Recognition of a bacterial DUF6922 domain by a helical minibinder

The target, a bacterial DUF6922 domain-containing protein, has the sequence: MSTSDKELIHQFSDYLFWDVDRTNLDTERSKVYIIDRVLSHGMLSDWFLIKKIYGNKSIRDVALNLRYLDKYALAFCSAYFGEPIQHFRCYTHTQSNPGHWNY

The starting binder, 74 residues long, has the sequence: MSADQRRILEIYRALDRLDAREITERLLEAKRLAGKLTRAELQAVFDVVARDGGSHANNIFQFALMALVQELPQ

The two are predicted to dock like this:
Amino acid sequence: MSTSDKELIHQFSDYLFWDVDRTNLDTERSKVYIIDRVLSHGMLSDWFLIKKIYGNKSIRDVALNLRYLDKYALAFCSAYFGEPIQHFRCYTHTQSNPGHWNY
Amino acid sequence: MSADQRRILEIYRALDRLDAREITERLLEAKRLAGKLTRAELQAVFDVVARDGGSHANNIFQFALMALVQELPQ
């Protein structure tokens, strides 16, 4: 094993996981949580790290199903993955619930 | 600084005033423009953006710019 799961978790910016014990995180079990945190609050190094761990397809699939992304993260994902903004759950969820997100 | 570089920076500086759909379109424009730059020209734009630092919008714009650089063929 070239890189341990614990070593990968510790490479993320310290502030990303302020509300949990990092020793309880697992890249596979915590995939949705980790991707969400990076898209919502991550720095460039964190973005490169989830690309390395998960690959573009997995990140895209997770991002499409997140309930909440801010306008910057949503726009980046739409542009980067080539997905129409209307395919994102957070966008369609906002249209159904005015005032929940202010895009 | 070239016109393309200036346009990319104009896009960056305008993001807070745009909605998500408009930002998507601007990021695609910025990506296209960045693909026309030399590595030195792109680095100069990146240095301006990185100097601001710290905000989520800034981080997201850095994601967009570096996605092109990191994904260029070897």
């Amino acid at each position: 094993m070239s890189t341990s799961d614990k070593e990968l978790i510790h490479q993320f910016s310290d502030y990303l996981f302020w509300d949990v014990d990092r020793t309880n995180l697992d890249t596979e079990r915590s995939k949705v949580y980790i991707i969400d945190r990076v898209l919502s609050h991550g720095m460039l190094s964190d973005w490169f790290l989830i690309k390395k761990i998960y690959g573009n397809k997995s990140i895209r699939d997770v991002a499409l199903n997140l309930r909440y992304l801010d306008k910057y993260a949503l726009a980046f994902c739409s542009a980067y993955f080539g997905e129409p903004i209307q395919h994102f759950r957070c966008y369609t969820h906002t249209q159904s619930n005015p005032g929940h997100w202010n895009y | 600084m070239s016109a393309d570089q200036r346009r990319i920076l104009e896009i960056y500086r305008a993001l807070d005033r745009l909605d998500a759909r408009e930002i998507t379109e601007r990021l695609l424009e910025a990506k296209r423009l960045a693909g026309k730059l030399t590595r030195a020209e792109l680095q100069a734009v990146f240095d301006v953006v990185a100097r601001d630092g710290g905000s989520h919008a800034n981080n997201i714009f850095q994601f967009a710019l570096m996605a092109l650089v990191q994904e260029l063929p070897q």

The site is largely helical. On one side, target Lys71, Tyr72, Leu74, Ala75 and Ala79 meet the binder's second helix and the residues leading into it. On the other, target Leu44, Trp47, Phe48 and Phe76 offer a hydrophobic surface to the fourth helix, bordered by Lys51 and Tyr80. All structures and binding effects described here are computed, and none has been tested experimentally. Each trial edits the binder and is compared with the reference, the best design up to that point.

The first trial, p.Asp16Pro + p.His56Arg, is predicted to be on par with the starting design, which remains the reference. Proline keeps the backbone hydrogen bond from binder position 16 to target Lys71. In the fourth helix, arginine replaces histidine's hydrogen bond to target Asp70 with a salt bridge and reaches the backbone of target Leu39 and Ser40, without evident net benefit.

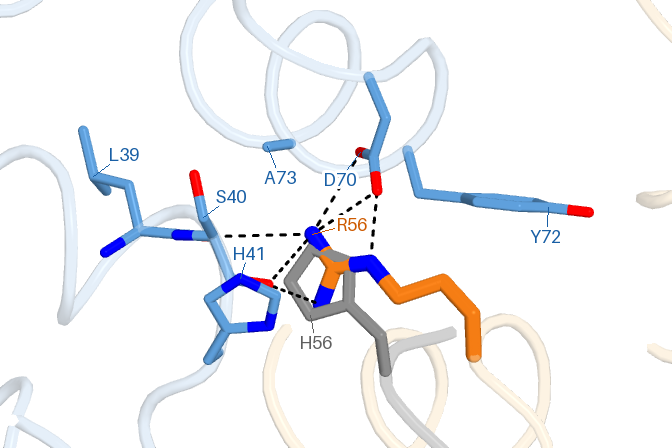
The p.His56Arg edit near target Leu39, Ser40, Asp70 and Tyr72, with the old side chain gray, the new one orange and target residues blue. The close-ups each come from a single predicted structure, whose polar contacts are dashed; only those that persist from model to model count as bonds in the text.

Should p.Asp16Glu + p.Ala57Arg be adopted, the target is expected to be held more tightly. Glu16 retains the backbone bond to target Lys71. Binder Ala57 only rests against target Tyr72, whereas arginine also hydrogen-bonds to it, although binder His56 loses its bond to target Asp70. The new bond may help, but the two edits cannot be separated. Both enter the reference.

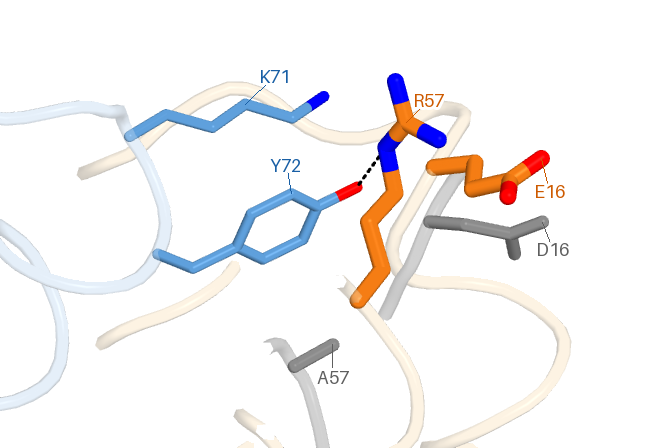
The p.Asp16Glu and p.Ala57Arg edits with target Lys71 and Tyr72.

The predicted consequence of p.Ala20Tyr + p.Gln70Leu is greatly weakened binding. Ala20, in the binder's second helix, sits against target Lys71 and Leu74; tyrosine leaves them for target Ile85 and Tyr91. Binder Leu70 touches target Phe48 as glutamine does. Binder Thr24 and Phe63 each lose a contact, suggesting that the large ring disturbs the fit beyond its own position.

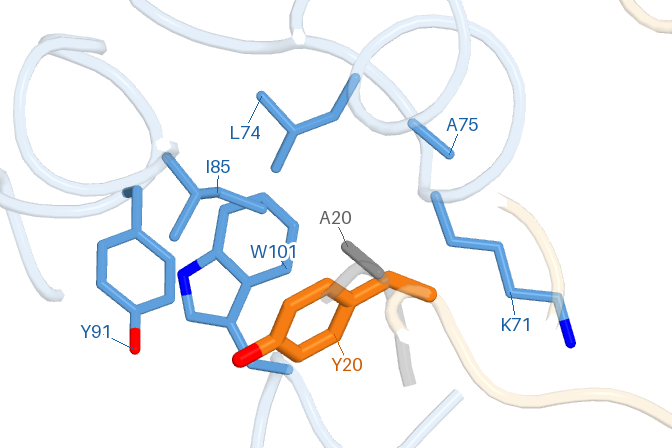
The p.Ala20Tyr edit among target Lys71, Leu74, Ile85 and Tyr91.

Modeling suggests that with p.Leu28His + p.Glu71Ser the binder loses affinity. Histidine keeps leucine's contact with target Ala79. Serine, however, seems too short to replace binder Glu71, which lies against target Tyr80 and hydrogen-bonds to it. Binder Phe63 and Leu68 also lose contacts, so the fourth helix may be less securely seated.

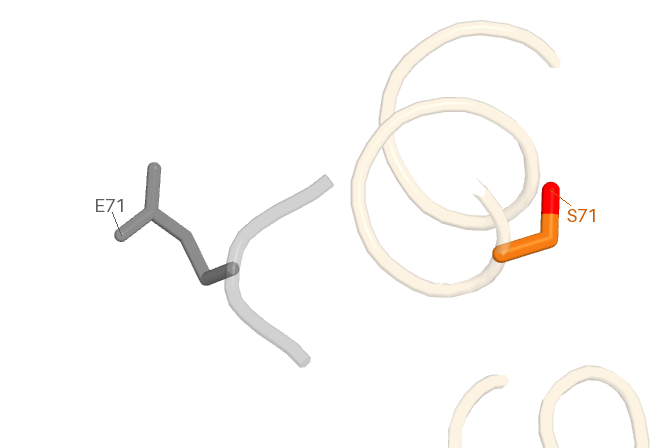
The p.Glu71Ser edit, with the old binder laid onto the new pose and no target residue close enough to be drawn.

Relative to the reference, p.Leu18Ala + p.Ala20Gly probably binds far worse. In the reference, binder loop residue Leu18 makes a backbone hydrogen bond to target Lys71, and Ala20 nestles alongside. The variant cannot be placed reliably on the target, so its contacts are unknown. Removing hydrophobic bulk and introducing flexible glycine could loosen the turn into the second helix.

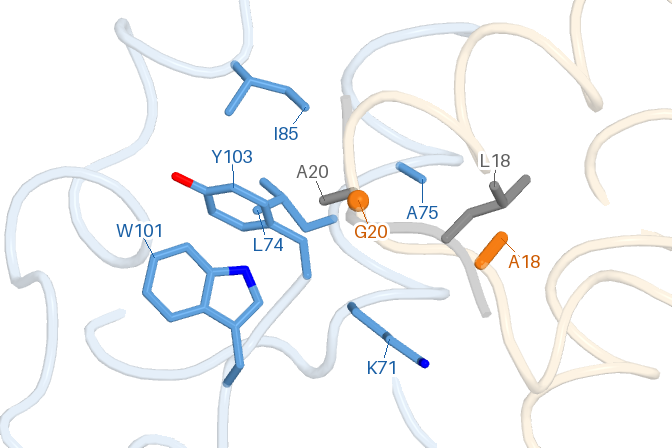
The p.Ala20Gly and p.Leu18Ala edits near target Lys71, Leu74 and Ala75.

For p.Ile23Thr + p.Phe63Leu, the computed effect on binding is strongly unfavorable. Binder Ile23 spans target Lys71, Tyr72 and Ala75, but the smaller, polar threonine reaches only Ala75. Leucine at binder position 63 retains target Leu44, Trp47 and Phe76 while giving up Gly42 and Met43. Both helices thus cover less of the target, a plausible cause of the loss.

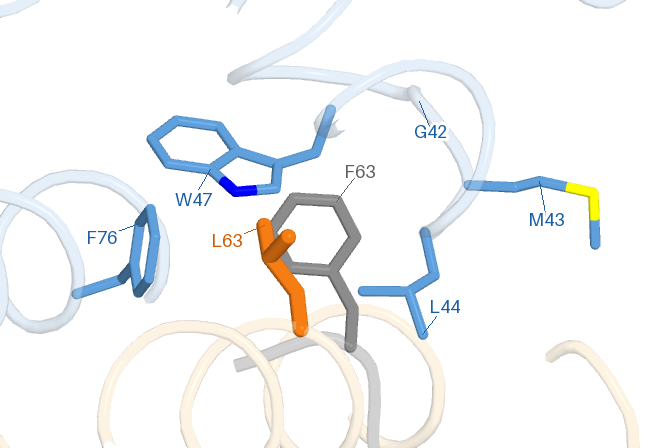
The p.Phe63Leu edit among target Gly42, Met43, Leu44, Trp47 and Phe76.

With p.Leu15Asp + p.Ala64Met, the design is likely a poorer binder than the reference. Leu15, in the binder's first helix, grazes target Lys71 and Tyr72, while aspartate makes no lasting contact. Binder Met64 finds no partner beyond target Phe76, which alanine already touches, and binder Ala67 and Leu68 lose contacts. Either the new charge or an awkwardly fitting methionine could be responsible.

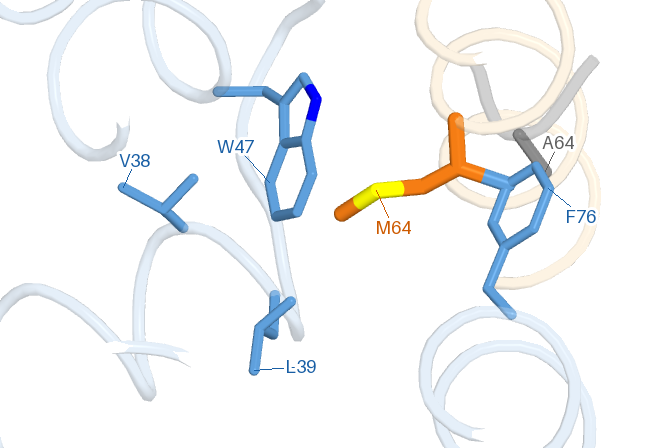
The p.Ala64Met edit near target Val38, Leu39, Trp47 and Phe76.

If the binder takes p.Phe63Ser + p.Ala67Gly, it is predicted to hold the target more weakly. Of the hydrophobic patch covered by binder Phe63, serine retains only target Trp47. Glycine gives up the contacts of binder Ala67 with target Trp47 and Phe76 and merely brushes Lys51 and Tyr80. The fourth helix presumably buries too little nonpolar surface.

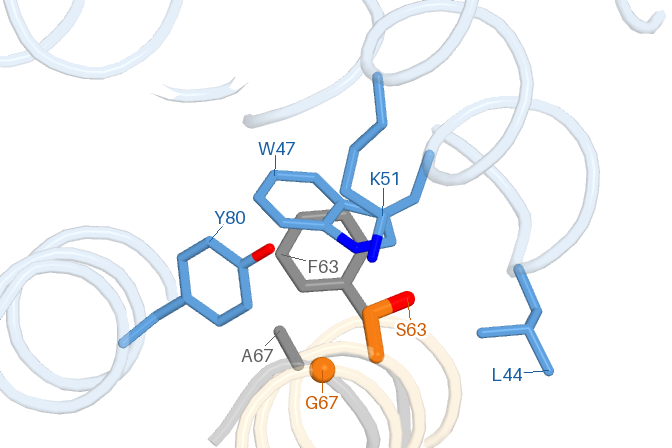
The p.Phe63Ser and p.Ala67Gly edits near target Leu44, Trp47, Lys51 and Tyr80, with the old binder laid onto the new pose.

The expected result of p.Ala64Tyr + p.Ala67Val is strengthened binding. Binder Tyr64 extends from target Phe76 to Tyr72 and Ala73 and hydrogen-bonds to the backbone of target Leu39. Binder Val67 keeps target Trp47 and Phe76 and adds Tyr80. Although binder Ile60 and Phe63 each surrender a contact, the larger side chains appear to fill the aromatic surface better. Both edits join the reference.

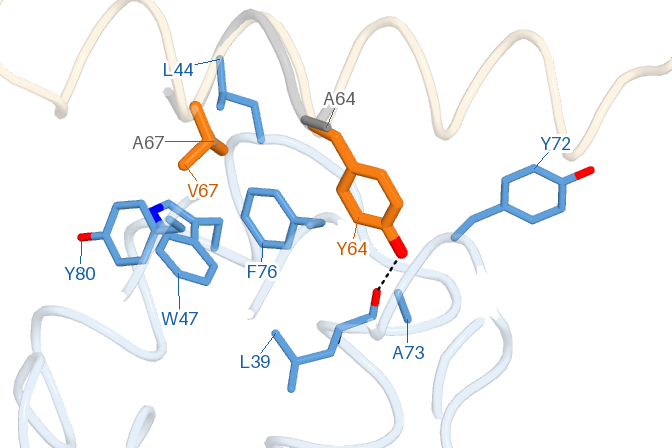
The p.Ala67Val and p.Ala64Tyr edits among target Leu39, Trp47, Tyr72, Phe76 and Tyr80.

In the models, p.Asp19Tyr + p.Tyr64Glu costs the binder much of its affinity. Binder loop residue Asp19 touches target Tyr103 in the reference, and binder Tyr64 lies among aromatic rings. No dependable arrangement emerges for the variant. Burying a carboxylate beside target Phe76 would be costly, though the loop edit may also contribute.

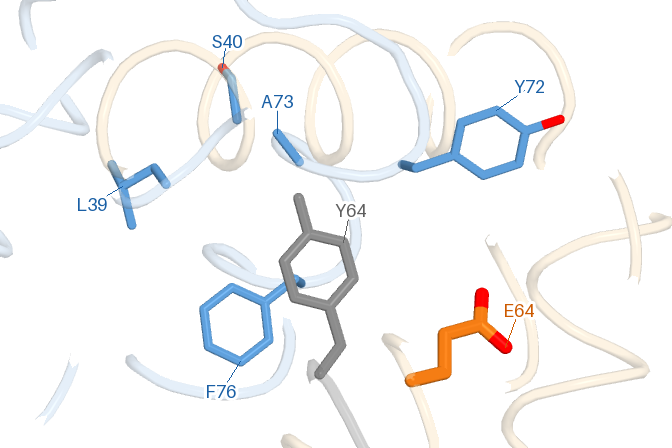
The p.Tyr64Glu edit near target Leu39, Tyr72, Ala73 and Phe76, with the variant laid onto the earlier design's pose.

Compared with the reference, p.Arg21Gln + p.Leu28Tyr probably binds about the same and is not retained. Glutamine reduces the contact between binder position 21 and target Ile85 to a glancing one. Binder Tyr28 keeps leucine's contact with target Ala79 and adds a hydrogen bond to its backbone. This edge of the interface seems to have room for a ring without clearly rewarding it.

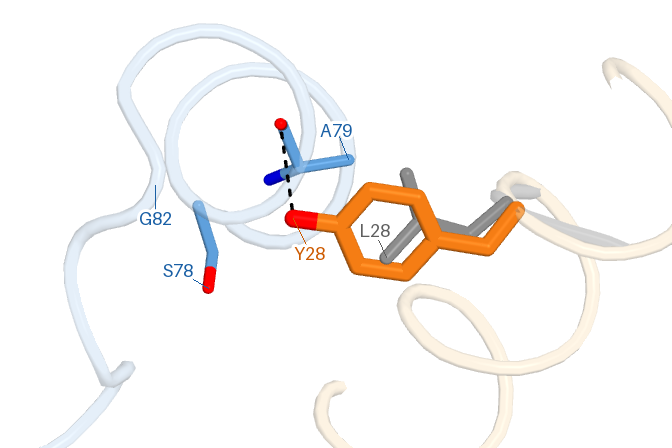
The p.Leu28Tyr edit beside target Ser78, Ala79 and Gly82.

The pair p.Leu18Asp + p.Ala20Tyr has a strongly unfavorable predicted effect on binding. This time binder Tyr20 keeps target Lys71 and Leu74, trades Tyr103 for Ile85, Tyr91 and Trp101, and hydrogen-bonds to Trp101. Binder Asp18, however, loses the backbone bond to target Lys71. The added contacts evidently do not compensate, perhaps because the loop is displaced.

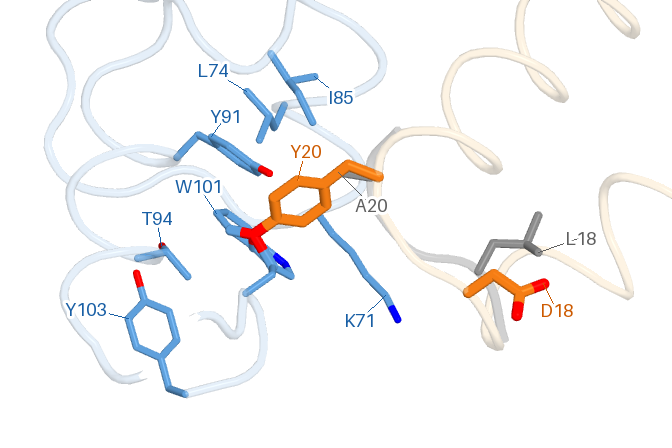
The p.Ala20Tyr and p.Leu18Asp edits near target Lys71, Leu74, Ile85, Tyr91 and Trp101.

A binder carrying p.Arg21Asp + p.Thr24Ile is likely on par with the reference, which stands. Binder position 21 still touches target Ile85 despite the reversed charge. Isoleucine forfeits the hydrogen bond from binder Thr24 to the backbone of target Ala75 but keeps its other contacts and adds target Ile85, while binder Ala20 loses target Lys71 and Tyr103. Gains and losses may roughly cancel.

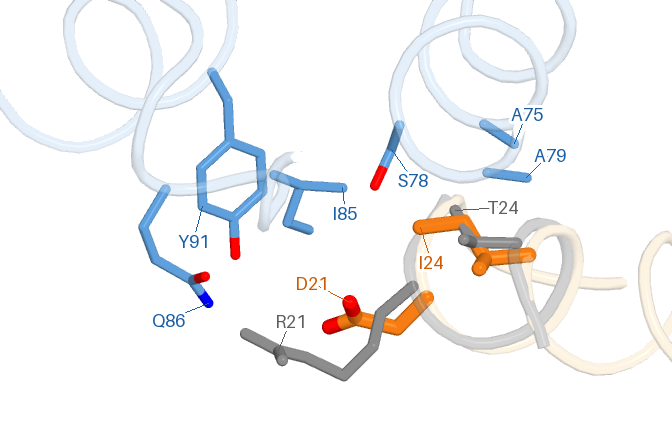
The p.Thr24Ile and p.Arg21Asp edits near target Ala75, Ser78, Ala79 and Ile85.

Should p.Ile60Phe + p.Tyr64Phe be introduced, the modeled hold on the target becomes far weaker. Binder Ile60 touches target His41, whereas phenylalanine lies against target Tyr72 and Phe76. Binder Phe64, lacking the hydroxyl, loses the bond to target Leu39 and keeps only Phe76. The two rings, one helical turn apart, may compete for space, so the missing hydroxyl need not be the cause.

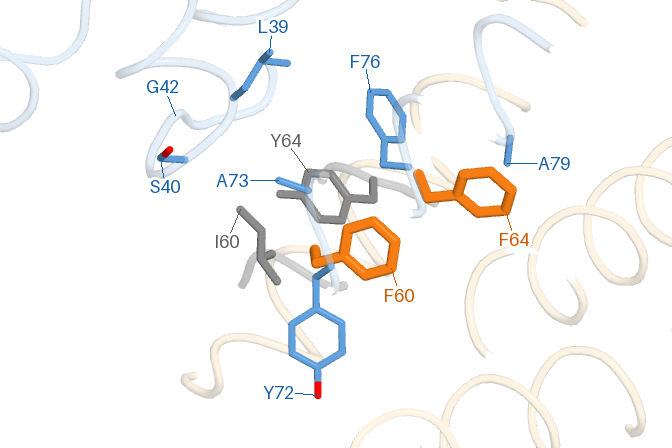
The p.Tyr64Phe and p.Ile60Phe edits near target Leu39, Tyr72, Ala73 and Phe76.

The computed consequence of p.Arg57Ala + p.Val67Glu is stronger binding. Binder position 57 returns to alanine and still touches target Tyr72. Binder Glu67 gives up valine's nonpolar contacts with target Trp47 and Phe76, but hydrogen-bonds to Trp47 and Tyr80, touches Phe48 and forms a salt bridge with Lys51. A carboxylate seems well suited to this rim of hydrogen-bond donors. Binder Tyr64 loses its bond to target Leu39, which therefore appears dispensable. Both edits are carried forward.

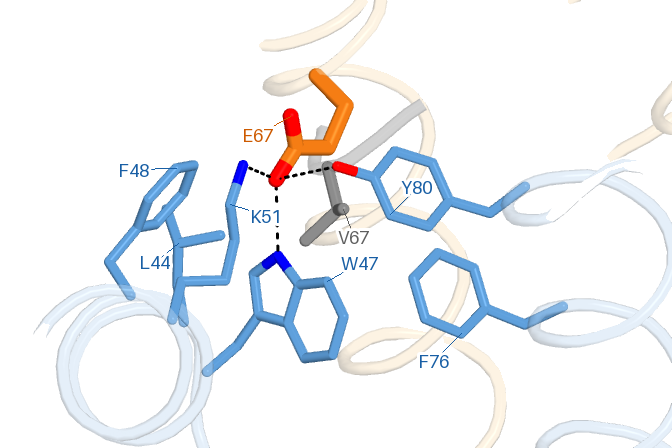
The p.Val67Glu edit among target Trp47, Phe48, Lys51, Phe76 and Tyr80.

Modeling indicates that upon p.Leu27Ile + p.Glu67Phe the binder loses a great deal of affinity. Binder Ile27 meets target Ala75 and Ala79 just as leucine does. Binder Phe67 loses glutamate's hydrogen bonds and salt bridge and finds no steady partner, and binder Tyr64 parts from target Tyr80. The ring may fit poorly here, although isoleucine's branching could also strain the second helix.

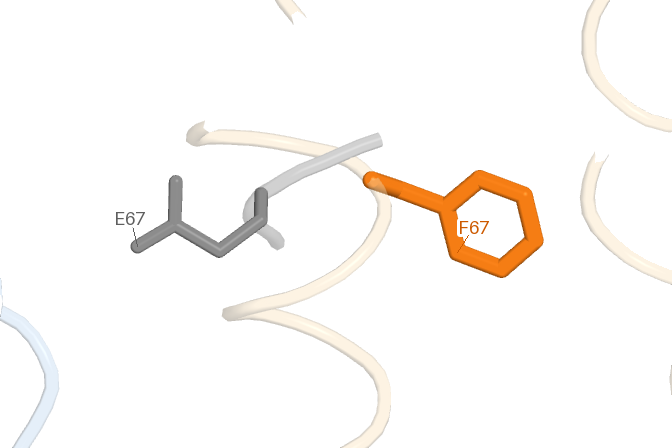
The p.Glu67Phe edit, with the old binder laid onto the new pose and no target residue near enough to be drawn.

Against the reference, p.Arg17His + p.Glu67Tyr probably binds about equally and is not kept. Binder position 17 only skims target Lys71 with either side chain. Binder Tyr67 also lacks glutamate's polar bonds, and binder Tyr64 again parts from target Tyr80, but this ring stays against Tyr80 itself. Losing the salt bridge therefore cannot alone account for the phenylalanine result, and the contacts explain the difference only in part.

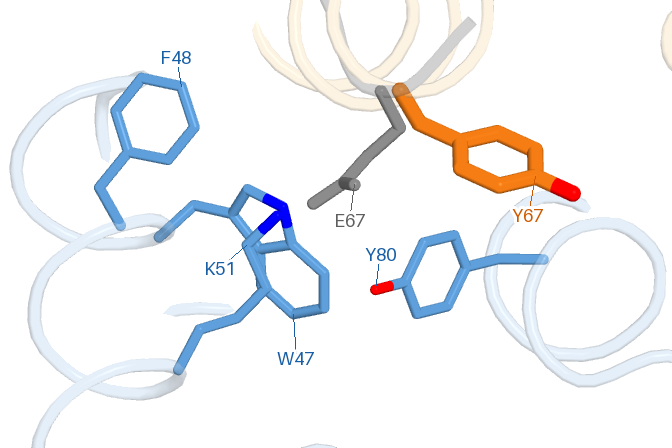
The p.Glu67Tyr edit near target Trp47, Phe48, Lys51 and Tyr80.

For p.Glu16Lys + p.Leu27Phe, the predicted effect on binding is neutral, leaving the reference unchanged. The backbone bond from binder position 16 to target Lys71 survives the charge reversal, as expected of a main-chain interaction. Binder Phe27 adds target Phe76 to leucine's contacts with Ala75 and Ala79, without apparent advantage.

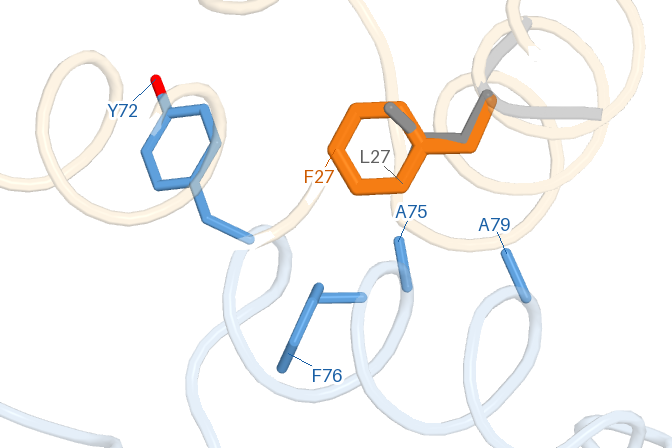
The p.Leu27Phe edit near target Tyr72, Ala75, Phe76 and Ala79.

The best design overall comes from the fifteenth trial and differs from the start by p.Asp16Glu + p.Ala64Tyr + p.Ala67Glu. It is predicted to bind far better than the starting design, through a confidently modeled interface. Its sequence is: MSADQRRILEIYRALERLDAREITERLLEAKRLAGKLTRAELQAVFDVVARDGGSHANNIFQFYLMELVQELPQ

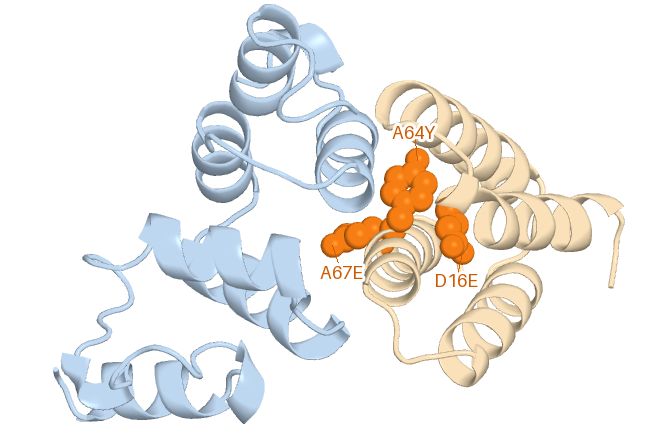
The whole final complex, with the target pale blue, the binder pale orange and the side chains that differ from the start as orange spheres.

Because the edits come in pairs, preferences at single positions remain inferences. Around target Lys71, Tyr72 and Ala75, the predictions favor backbone hydrogen bonds from binder positions 16 and 18, with leucine at 18, a small alanine at 20 and a hydrophobic isoleucine at 23. Binder positions 16, 21, 24 and 28 tolerate more variety, as does 27, which accepts phenylalanine.

On the fourth helix, the predictions favor binder Phe63 across target Gly42, Met43, Leu44 and Trp47, and binder Tyr64 against target Phe76 and Tyr80, with isoleucine kept at binder position 60. At binder position 67 they favor glutamate facing target Trp47, Lys51 and Tyr80, though tyrosine fares comparably. They disfavor designs that shrink binder residue 18, 23, 63 or 71, put glycine or tyrosine at 20, place a charge at 64, or put phenylalanine at 60 or 67.